The starting design is a nanobody, a single antibody domain of 114 residues, and it is modelled against a DUF4259 domain-containing protein from Sphingomonadales. Every pose and every ranking described here comes from computation; nothing has been measured in a binding experiment. The two chains are as follows, and residues are numbered sequentially along each.

Target: MGAWGSKFDENDDAADWLDEFESSPNWLSVDAALDLGEDYVEAPEASIVLAACEVVAAGLGNASPQLSETVVAWAKANSTDAAQRKSAAKHAAERVRDDSELQELWSEAEEFSEWQRHVDETISRL

Starting nanobody: QVQLVESGGGLVQAEGSLRLSCLVSGDVFNIANLGWYRQAPGKQREFVARIRKSGIIDYADSVRGRFTISKDNSKKTLYLQMGSLQPEDTAVYYCRLATLRDYWGQGTQVTVSS

Co-folded model of the target and the binder:
Amino acid sequence: MGAWGSKFDENDDAADWLDEFESSPNWLSVDAALDLGEDYVEAPEASIVLAACEVVAAGLGNASPQLSETVVAWAKANSTDAAQRKSAAKHAAERVRDDSELQELWSEAEEFSEWQRHVDETISRL
Amino acid sequence: QVQLVESGGGLVQAEGSLRLSCLVSGDVFNIANLGWYRQAPGKQREFVARIRKSGIIDYADSVRGRFTISKDNSKKTLYLQMGSLQPEDTAVYYCRLATLRDYWGQGTQVTVSS
């Protein structure tokens, strides 16, 4: 994983997932991303969780301006399905924020509080 | 630039032992999560063992009790002591170093014959 910023789409894992998602949008991919077991959440999985949470937020009418217009339009057209994933998305994002490899790695960076703020902002829109 | 160099792979008989080493260049060794992964022919790469930067150690269920991960901070070297090896352990073993960037070694072949 390569990261060039602390926002949800500023890393290779999330960017690659979103690119593939945009080409064939579907809730199965979102559900797979949000389905975290009890095992340690590695940073690539955690980054994809945050991206999937942004798709759900878009379907709730709370899209980030960084999410592509195509994905936002699709998610809004499927708003009932997005609403059904609200709780799962919030819990997964909180897990990433509090107990993940991604959190651990950011905790050593000067930008840690900025990353935390971005994750909290995502959660607030769910 | 971070580089990872694995060594210690080879051919071994079932029930035998091998010790893999991963020498890490650069000053990120002490602040990274370090781990071993493996890939058998026709299968996806799978997790084997990890030392988190916190010191917490994780093992895949398939190797718990047989493999031991360790590290030497002064030598910037990650180890995997593999005991009670079985043919099912045959794979290319990869060293991983995770910061906000993932780094992978080129892998070392482990072949366990009966």

In the starting model, the nanobody sits against an acidic, partly greasy face of the target. That face combines the N-terminal residues M1 and G2, a loop carrying Y40 and E42, the nearby P44, and a helical stretch running from E101 to E108. From CDR1, the binder's N33 hydrogen-bonds to Y40 and E101. From the framework, Y37 hydrogen-bonds to E42. CDR2 supplies three basic residues: R50 forms a salt bridge with E42, R52 lies against Y40, and K53 reaches E104, S107 and E108. In CDR3, R96 pairs with E101, L100 covers L105 and W106, R101 rests on G2, and D102 joins M1 through a hydrogen bond between the two backbones. This design is the first baseline.

The first round tests R96G in CDR3. In the baseline, R96 forms a salt bridge with the target's E101. The mutation is strongly disfavored by the calculation, and the baseline stands. The model no longer places the nanobody with confidence, so there are no new contacts to interpret. A likely reason is that glycine has no side chain with which to answer the acidic E101.

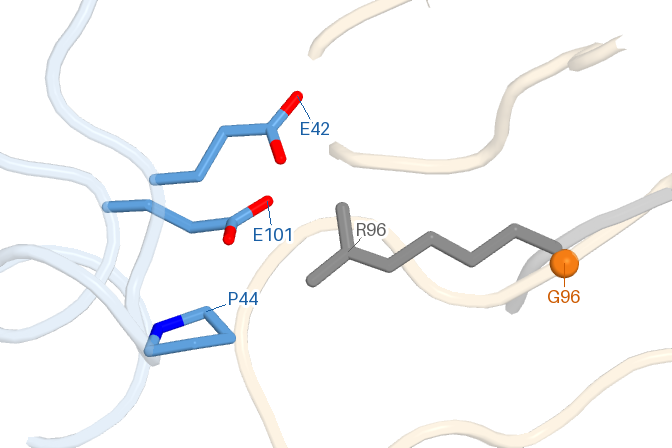
Close-up of R96G laid onto the earlier design's pose, with the old side chain in gray, the new one in orange and the target's E42, P44 and E101 in blue. Each close-up shows one of several predicted models, with close polar atoms joined by dashes; the discussion ignores those that don't recur across predictions.

The second round turns to CDR2 with R50F. The arginine it replaces packs on Y40 and E42 of the target and forms a salt bridge with E42. R50F is predicted to be highly deleterious, and the baseline is unchanged. Again no reliable placement emerges. Phenylalanine could in principle stack near Y40, but it carries no charge to pair with E42, which probably matters more here.

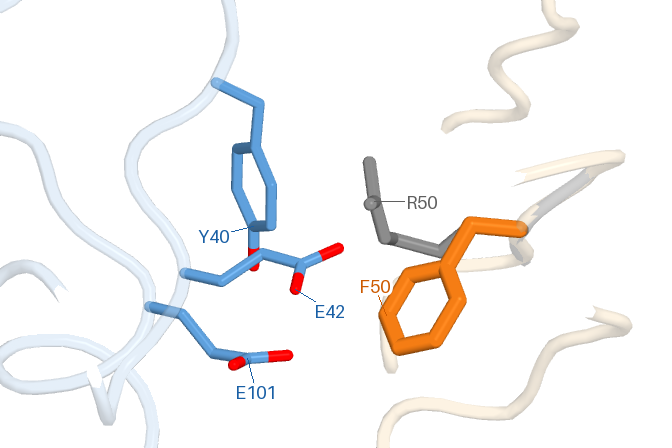
Close-up of R50F laid onto the earlier design's pose, with the target's Y40, E42 and E101.

Next comes L100N, at the CDR3 position whose leucine packs on the target's L105 and W106. The variant ranks far worse than the baseline and is not carried forward. Its pose cannot be trusted, so what the asparagine touches is unknown. The plausible explanation is polarity: an amide is a poor partner for a leucine and a tryptophan.

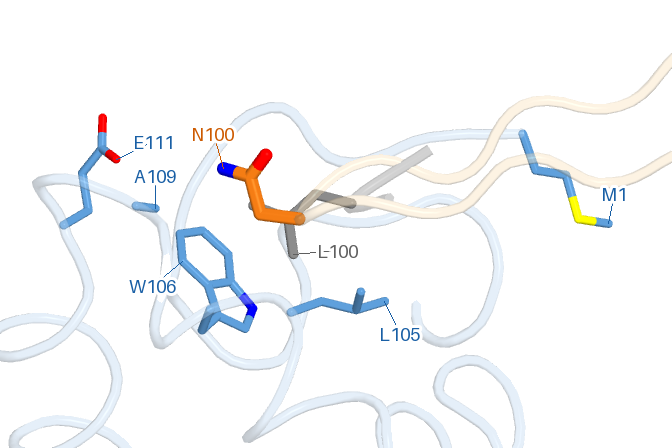
Close-up of L100N, with the target's M1, L105, W106, A109 and E111.

The fourth round examines R52G in CDR2, where the arginine lies against the target's Y40. The calculation disfavors this mutation by a wide margin, so R52 stays. The predicted complex loses its definition. Removing the whole side chain leaves nothing to cover Y40, which may be part of the cause, although glycine could also loosen the CDR2 loop.

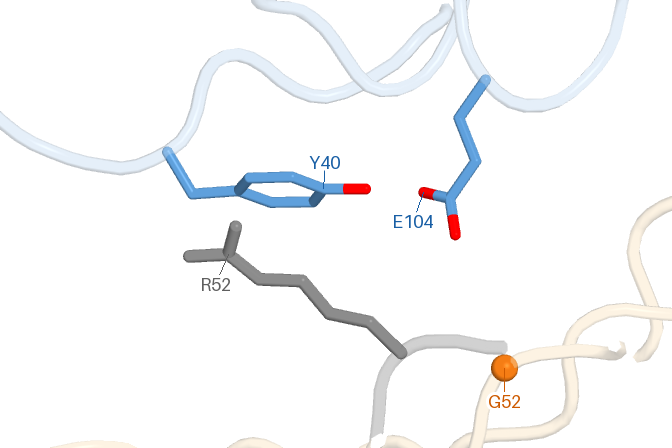
Close-up of R52G, with the target's Y40 and E104.

The fifth round returns to position 100 with L100S, again replacing the leucine that covers L105 and W106. This mutation too is predicted to be strongly deleterious, and the baseline holds. No dependable binding mode is found. Serine is both smaller and more polar than leucine, so it probably fails to fill the greasy contact.

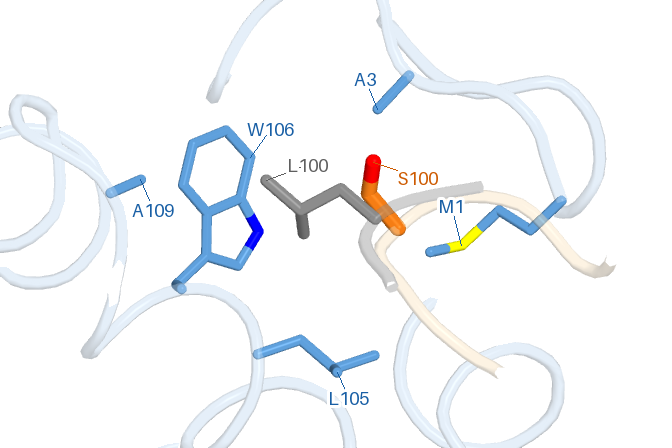
Close-up of L100S laid onto the earlier design's pose, with the target's M1, A3, L105, W106 and A109.

In the sixth round the mutation is K53L, in CDR2. The lysine is busy in the starting model: it hydrogen-bonds to S107 and to the backbone of E104, packs on E104 and E108, and forms a salt bridge with E108. Even so, K53L ranks far better, and it becomes the new baseline. The leucine itself makes only light contact with E104, L105 and E108. Elsewhere, N33 gains a hydrogen bond to E104 and R96 a salt bridge with E42. These gains may contribute, but the contacts alone do not explain why losing so many lysine interactions is favored.

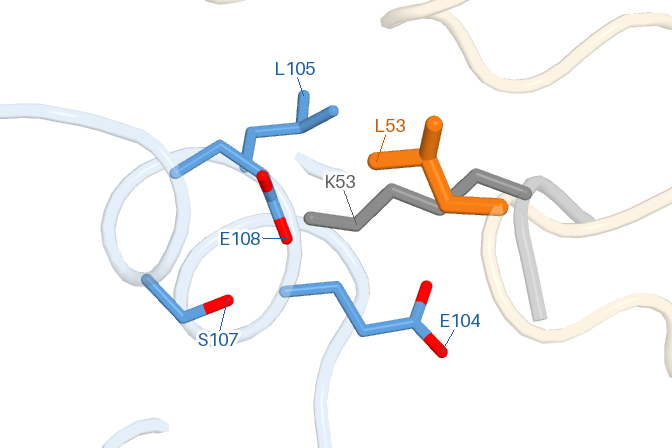
Close-up of K53L, with the target's E104, L105, S107 and E108.

The seventh round combines R50Y + L100W on the K53L background. R50 packs on Y40 and pairs with E42, while L100 packs on L105 and W106. The pair is strongly disfavored by the calculation, leaving the baseline in place. Neither new aromatic residue can be assigned contacts, because the pose is uncertain. Losing the positive charge opposite E42 is one possible cause, but the two mutations are not separated here.

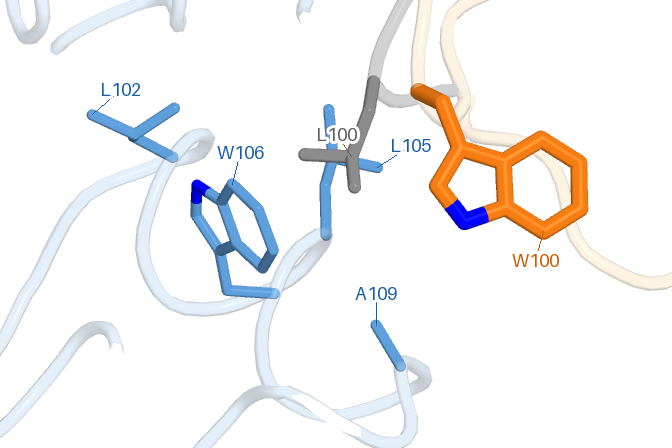
Close-up of L100W laid onto the earlier design's pose, with the target's L102, L105, W106 and A109.

The eighth round makes a much gentler change at the same CDR3 position, L100M, exchanging one hydrophobic side chain for another against L105 and W106. It nevertheless ranks far worse, and L100 is retained. Methionine packs on the same two target residues as leucine does, so the contacts do not account for the size of the penalty.

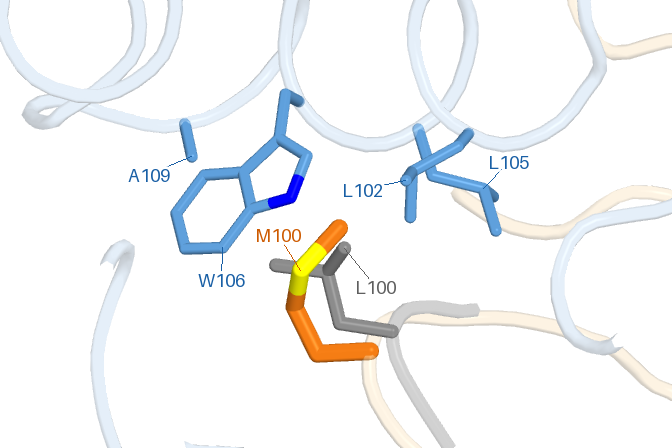
Close-up of L100M, with the target's L102, L105, W106 and A109.

The ninth round pairs T99N + L100Y, neighbors in CDR3. T99 only grazes L105, whereas L100 packs on both L105 and W106. Together the mutations are predicted to be highly deleterious, and the baseline does not move. The model offers no settled arrangement for either residue. Both replacements bring polar groups towards a hydrophobic patch, which may be unfavorable, but the round cannot say which one does the harm.

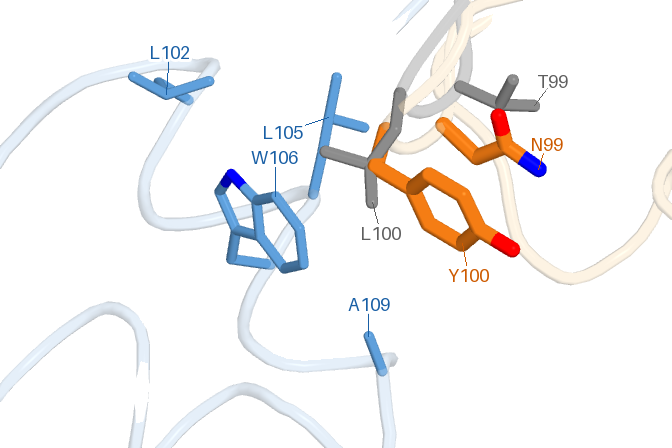
Close-up of T99N and L100Y, with the target's L102, L105, W106 and A109.

The tenth round moves to the end of the CDR3 contact with D102I. In the current baseline, D102 makes only slight contact with M1 and P44. The mutation is favored by the calculation, and I102 joins L53 in the baseline. The isoleucine packs on P44, and its backbone hydrogen-bonds to the backbone of M1; R52 also gains a salt bridge with E104. The likeliest reason is that a hydrophobic side chain suits the proline better than a charged one.

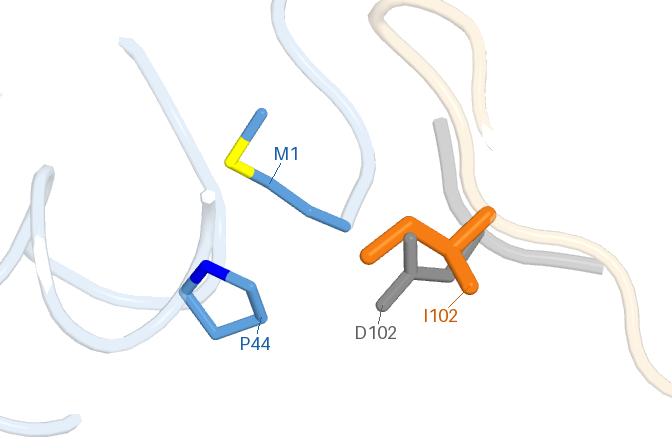
Close-up of D102I, with the target's M1 and P44.

The eleventh round tries R52H. The arginine now packs on Y40 and forms a salt bridge with E104. The outcome is predicted to be neutral: the variant ranks about level with the baseline, which keeps its arginine. Histidine still packs on Y40 and hydrogen-bonds to E104. It seems able to serve the same two neighbors, which fits the absence of any clear change.

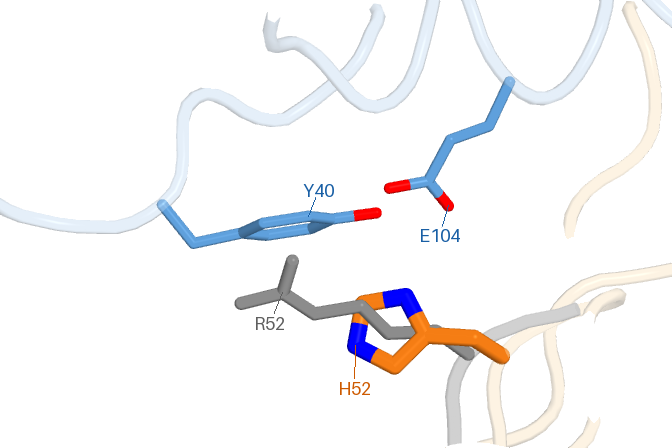
Close-up of R52H, with the target's Y40 and E104.

In the twelfth round, T99V + R101H alters two CDR3 residues with modest roles, since T99 just brushes L105 and R101 just brushes M1. The combination ranks far worse and is dropped. V99 still touches L105 only lightly, while H101 packs on M1 and hydrogen-bonds to its backbone. On paper the contacts are richer than before, so they do not explain the result, and the mutations cannot be judged individually.

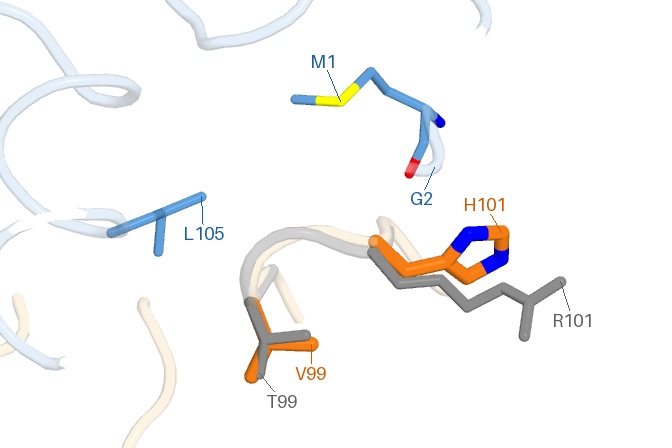
Close-up of T99V and R101H, with the target's M1, G2 and L105.

The thirteenth round revisits position 102 with I102H, replacing the isoleucine that packs on P44 and shares a backbone hydrogen bond with M1. The mutation is disfavored, plainly though less severely than many others, and I102 remains. Histidine keeps both local contacts, but the salt bridge between R96 and E42 disappears. The more polar ring may also be a weaker match for P44.

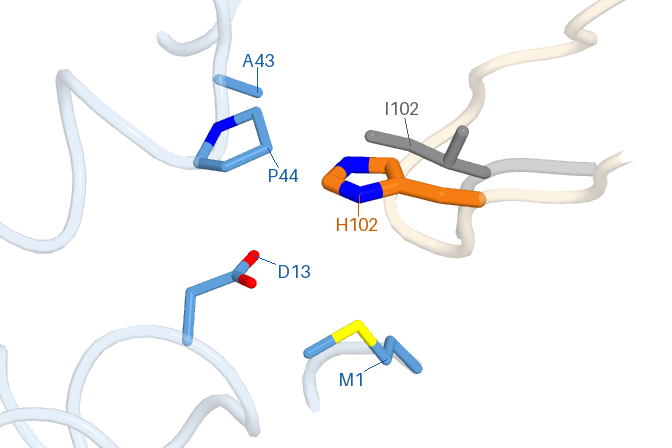
Close-up of I102H, with the target's M1, D13, A43 and P44.

R96P is the mutation of the fourteenth round. By now R96 forms salt bridges with both E42 and E101 of the target. The change is predicted to be strongly deleterious, and the baseline is kept. Confidence in the pose collapses. Proline cannot supply the positive charge that these two glutamates appear to call for.

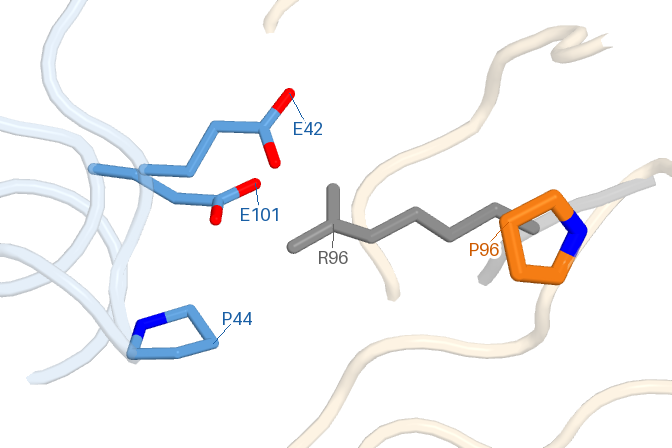
Close-up of R96P laid onto the earlier design's pose, with the target's E42, P44 and E101.

The fifteenth round joins R52P + R96K. R52 packs on Y40 and pairs with E104, and R96 pairs with E42 and E101. The double mutant ranks far worse, so both arginines stay. With no firm pose, its contacts remain unknown. Lysine preserves the charge at position 96, whereas proline removes it at position 52; that loss may weigh on the result, but the round does not isolate either change.

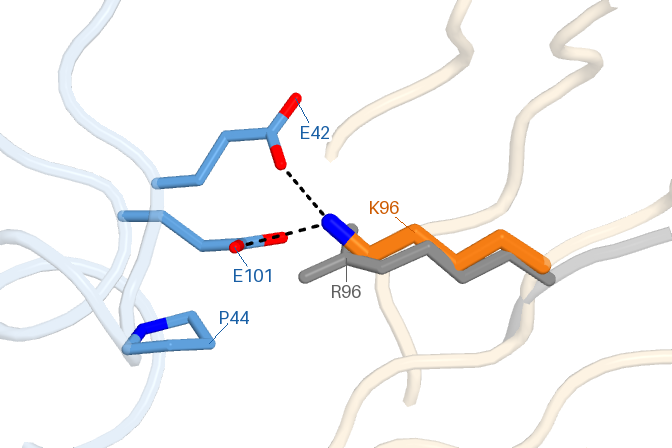
Close-up of R96K, with the target's E42, P44 and E101.

The sixteenth round combines N33I + R52H, spanning CDR1 and CDR2. N33 hydrogen-bonds to Y40, E101 and E104, while R52 packs on Y40 and pairs with E104. The pair is predicted to be beneficial and is adopted as the baseline. I33 exchanges its hydrogen bonds for packing on E101, E104 and L105. H52 packs on Y40 and E104 and hydrogen-bonds to E104, and the backbone of L53 gains a hydrogen bond to E104. Because R52H alone is neutral, the gain probably depends on N33I, perhaps through its hydrophobic contact with L105, though N33I is never tested by itself.

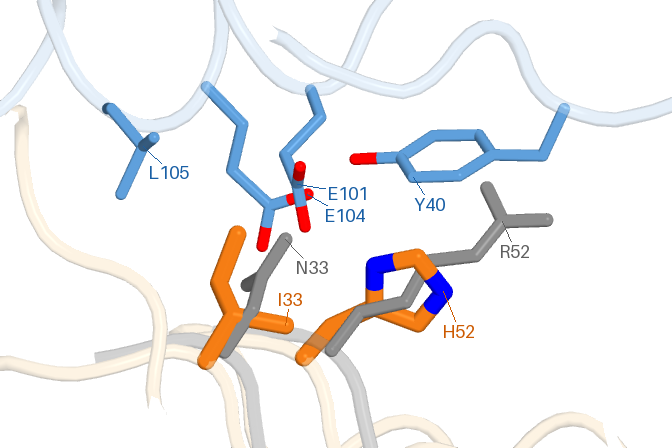
Close-up of N33I and R52H, with the target's Y40, E101, E104 and L105.

This last baseline is the best design overall. It carries N33I, R52H, K53L and D102I, is predicted to bind far better than the starting nanobody, and has a confidently modelled interface.

Final nanobody: QVQLVESGGGLVQAEGSLRLSCLVSGDVFNIAILGWYRQAPGKQREFVARIHLSGIIDYADSVRGRFTISKDNSKKTLYLQMGSLQPEDTAVYYCRLATLRIYWGQGTQVTVSS

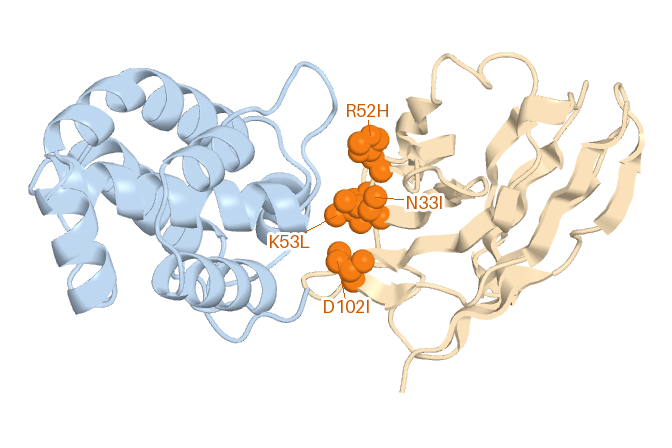
The whole final complex, with the target in pale blue, the binder in pale orange and the side chains that differ from the start as orange spheres.

Taken together, the predictions favor a binder that answers this target's acidic residues with a few well-placed basic ones and meets its hydrophobic spots with aliphatic side chains. Position 96 favors arginine, which reaches E42 and E101; glycine and proline both fail there, and lysine is tested only alongside R52P. Position 50 also favors arginine, opposite E42. Phenylalanine fails alone, and tyrosine fails in company with L100W.

Position 100 is the most exacting hydrophobic site. Leucine against L105 and W106 outranks asparagine, serine and even methionine, while tryptophan and tyrosine do poorly in combinations that leave their own effects uncertain. Position 102 favors isoleucine beside P44 over both aspartate and histidine.

Position 52 is more tolerant, but not indifferent: arginine and histidine both serve Y40 and E104, whereas glycine is heavily penalized and proline is tested only with R96K. At position 53, leucine is strongly preferred to lysine, a reminder that a longer list of polar contacts need not mean a better predicted binder. Isoleucine at position 33 looks promising beside L105, with the caveat that it is seen only together with H52. T99 and R101 are best left alone for now, since the combinations that change them rank far worse without showing which residue is responsible.

The predictions therefore advise against removing the arginines that face E42 and E101, placing polar groups against L105 and W106, or assuming that a conservative swap at position 100 is safe.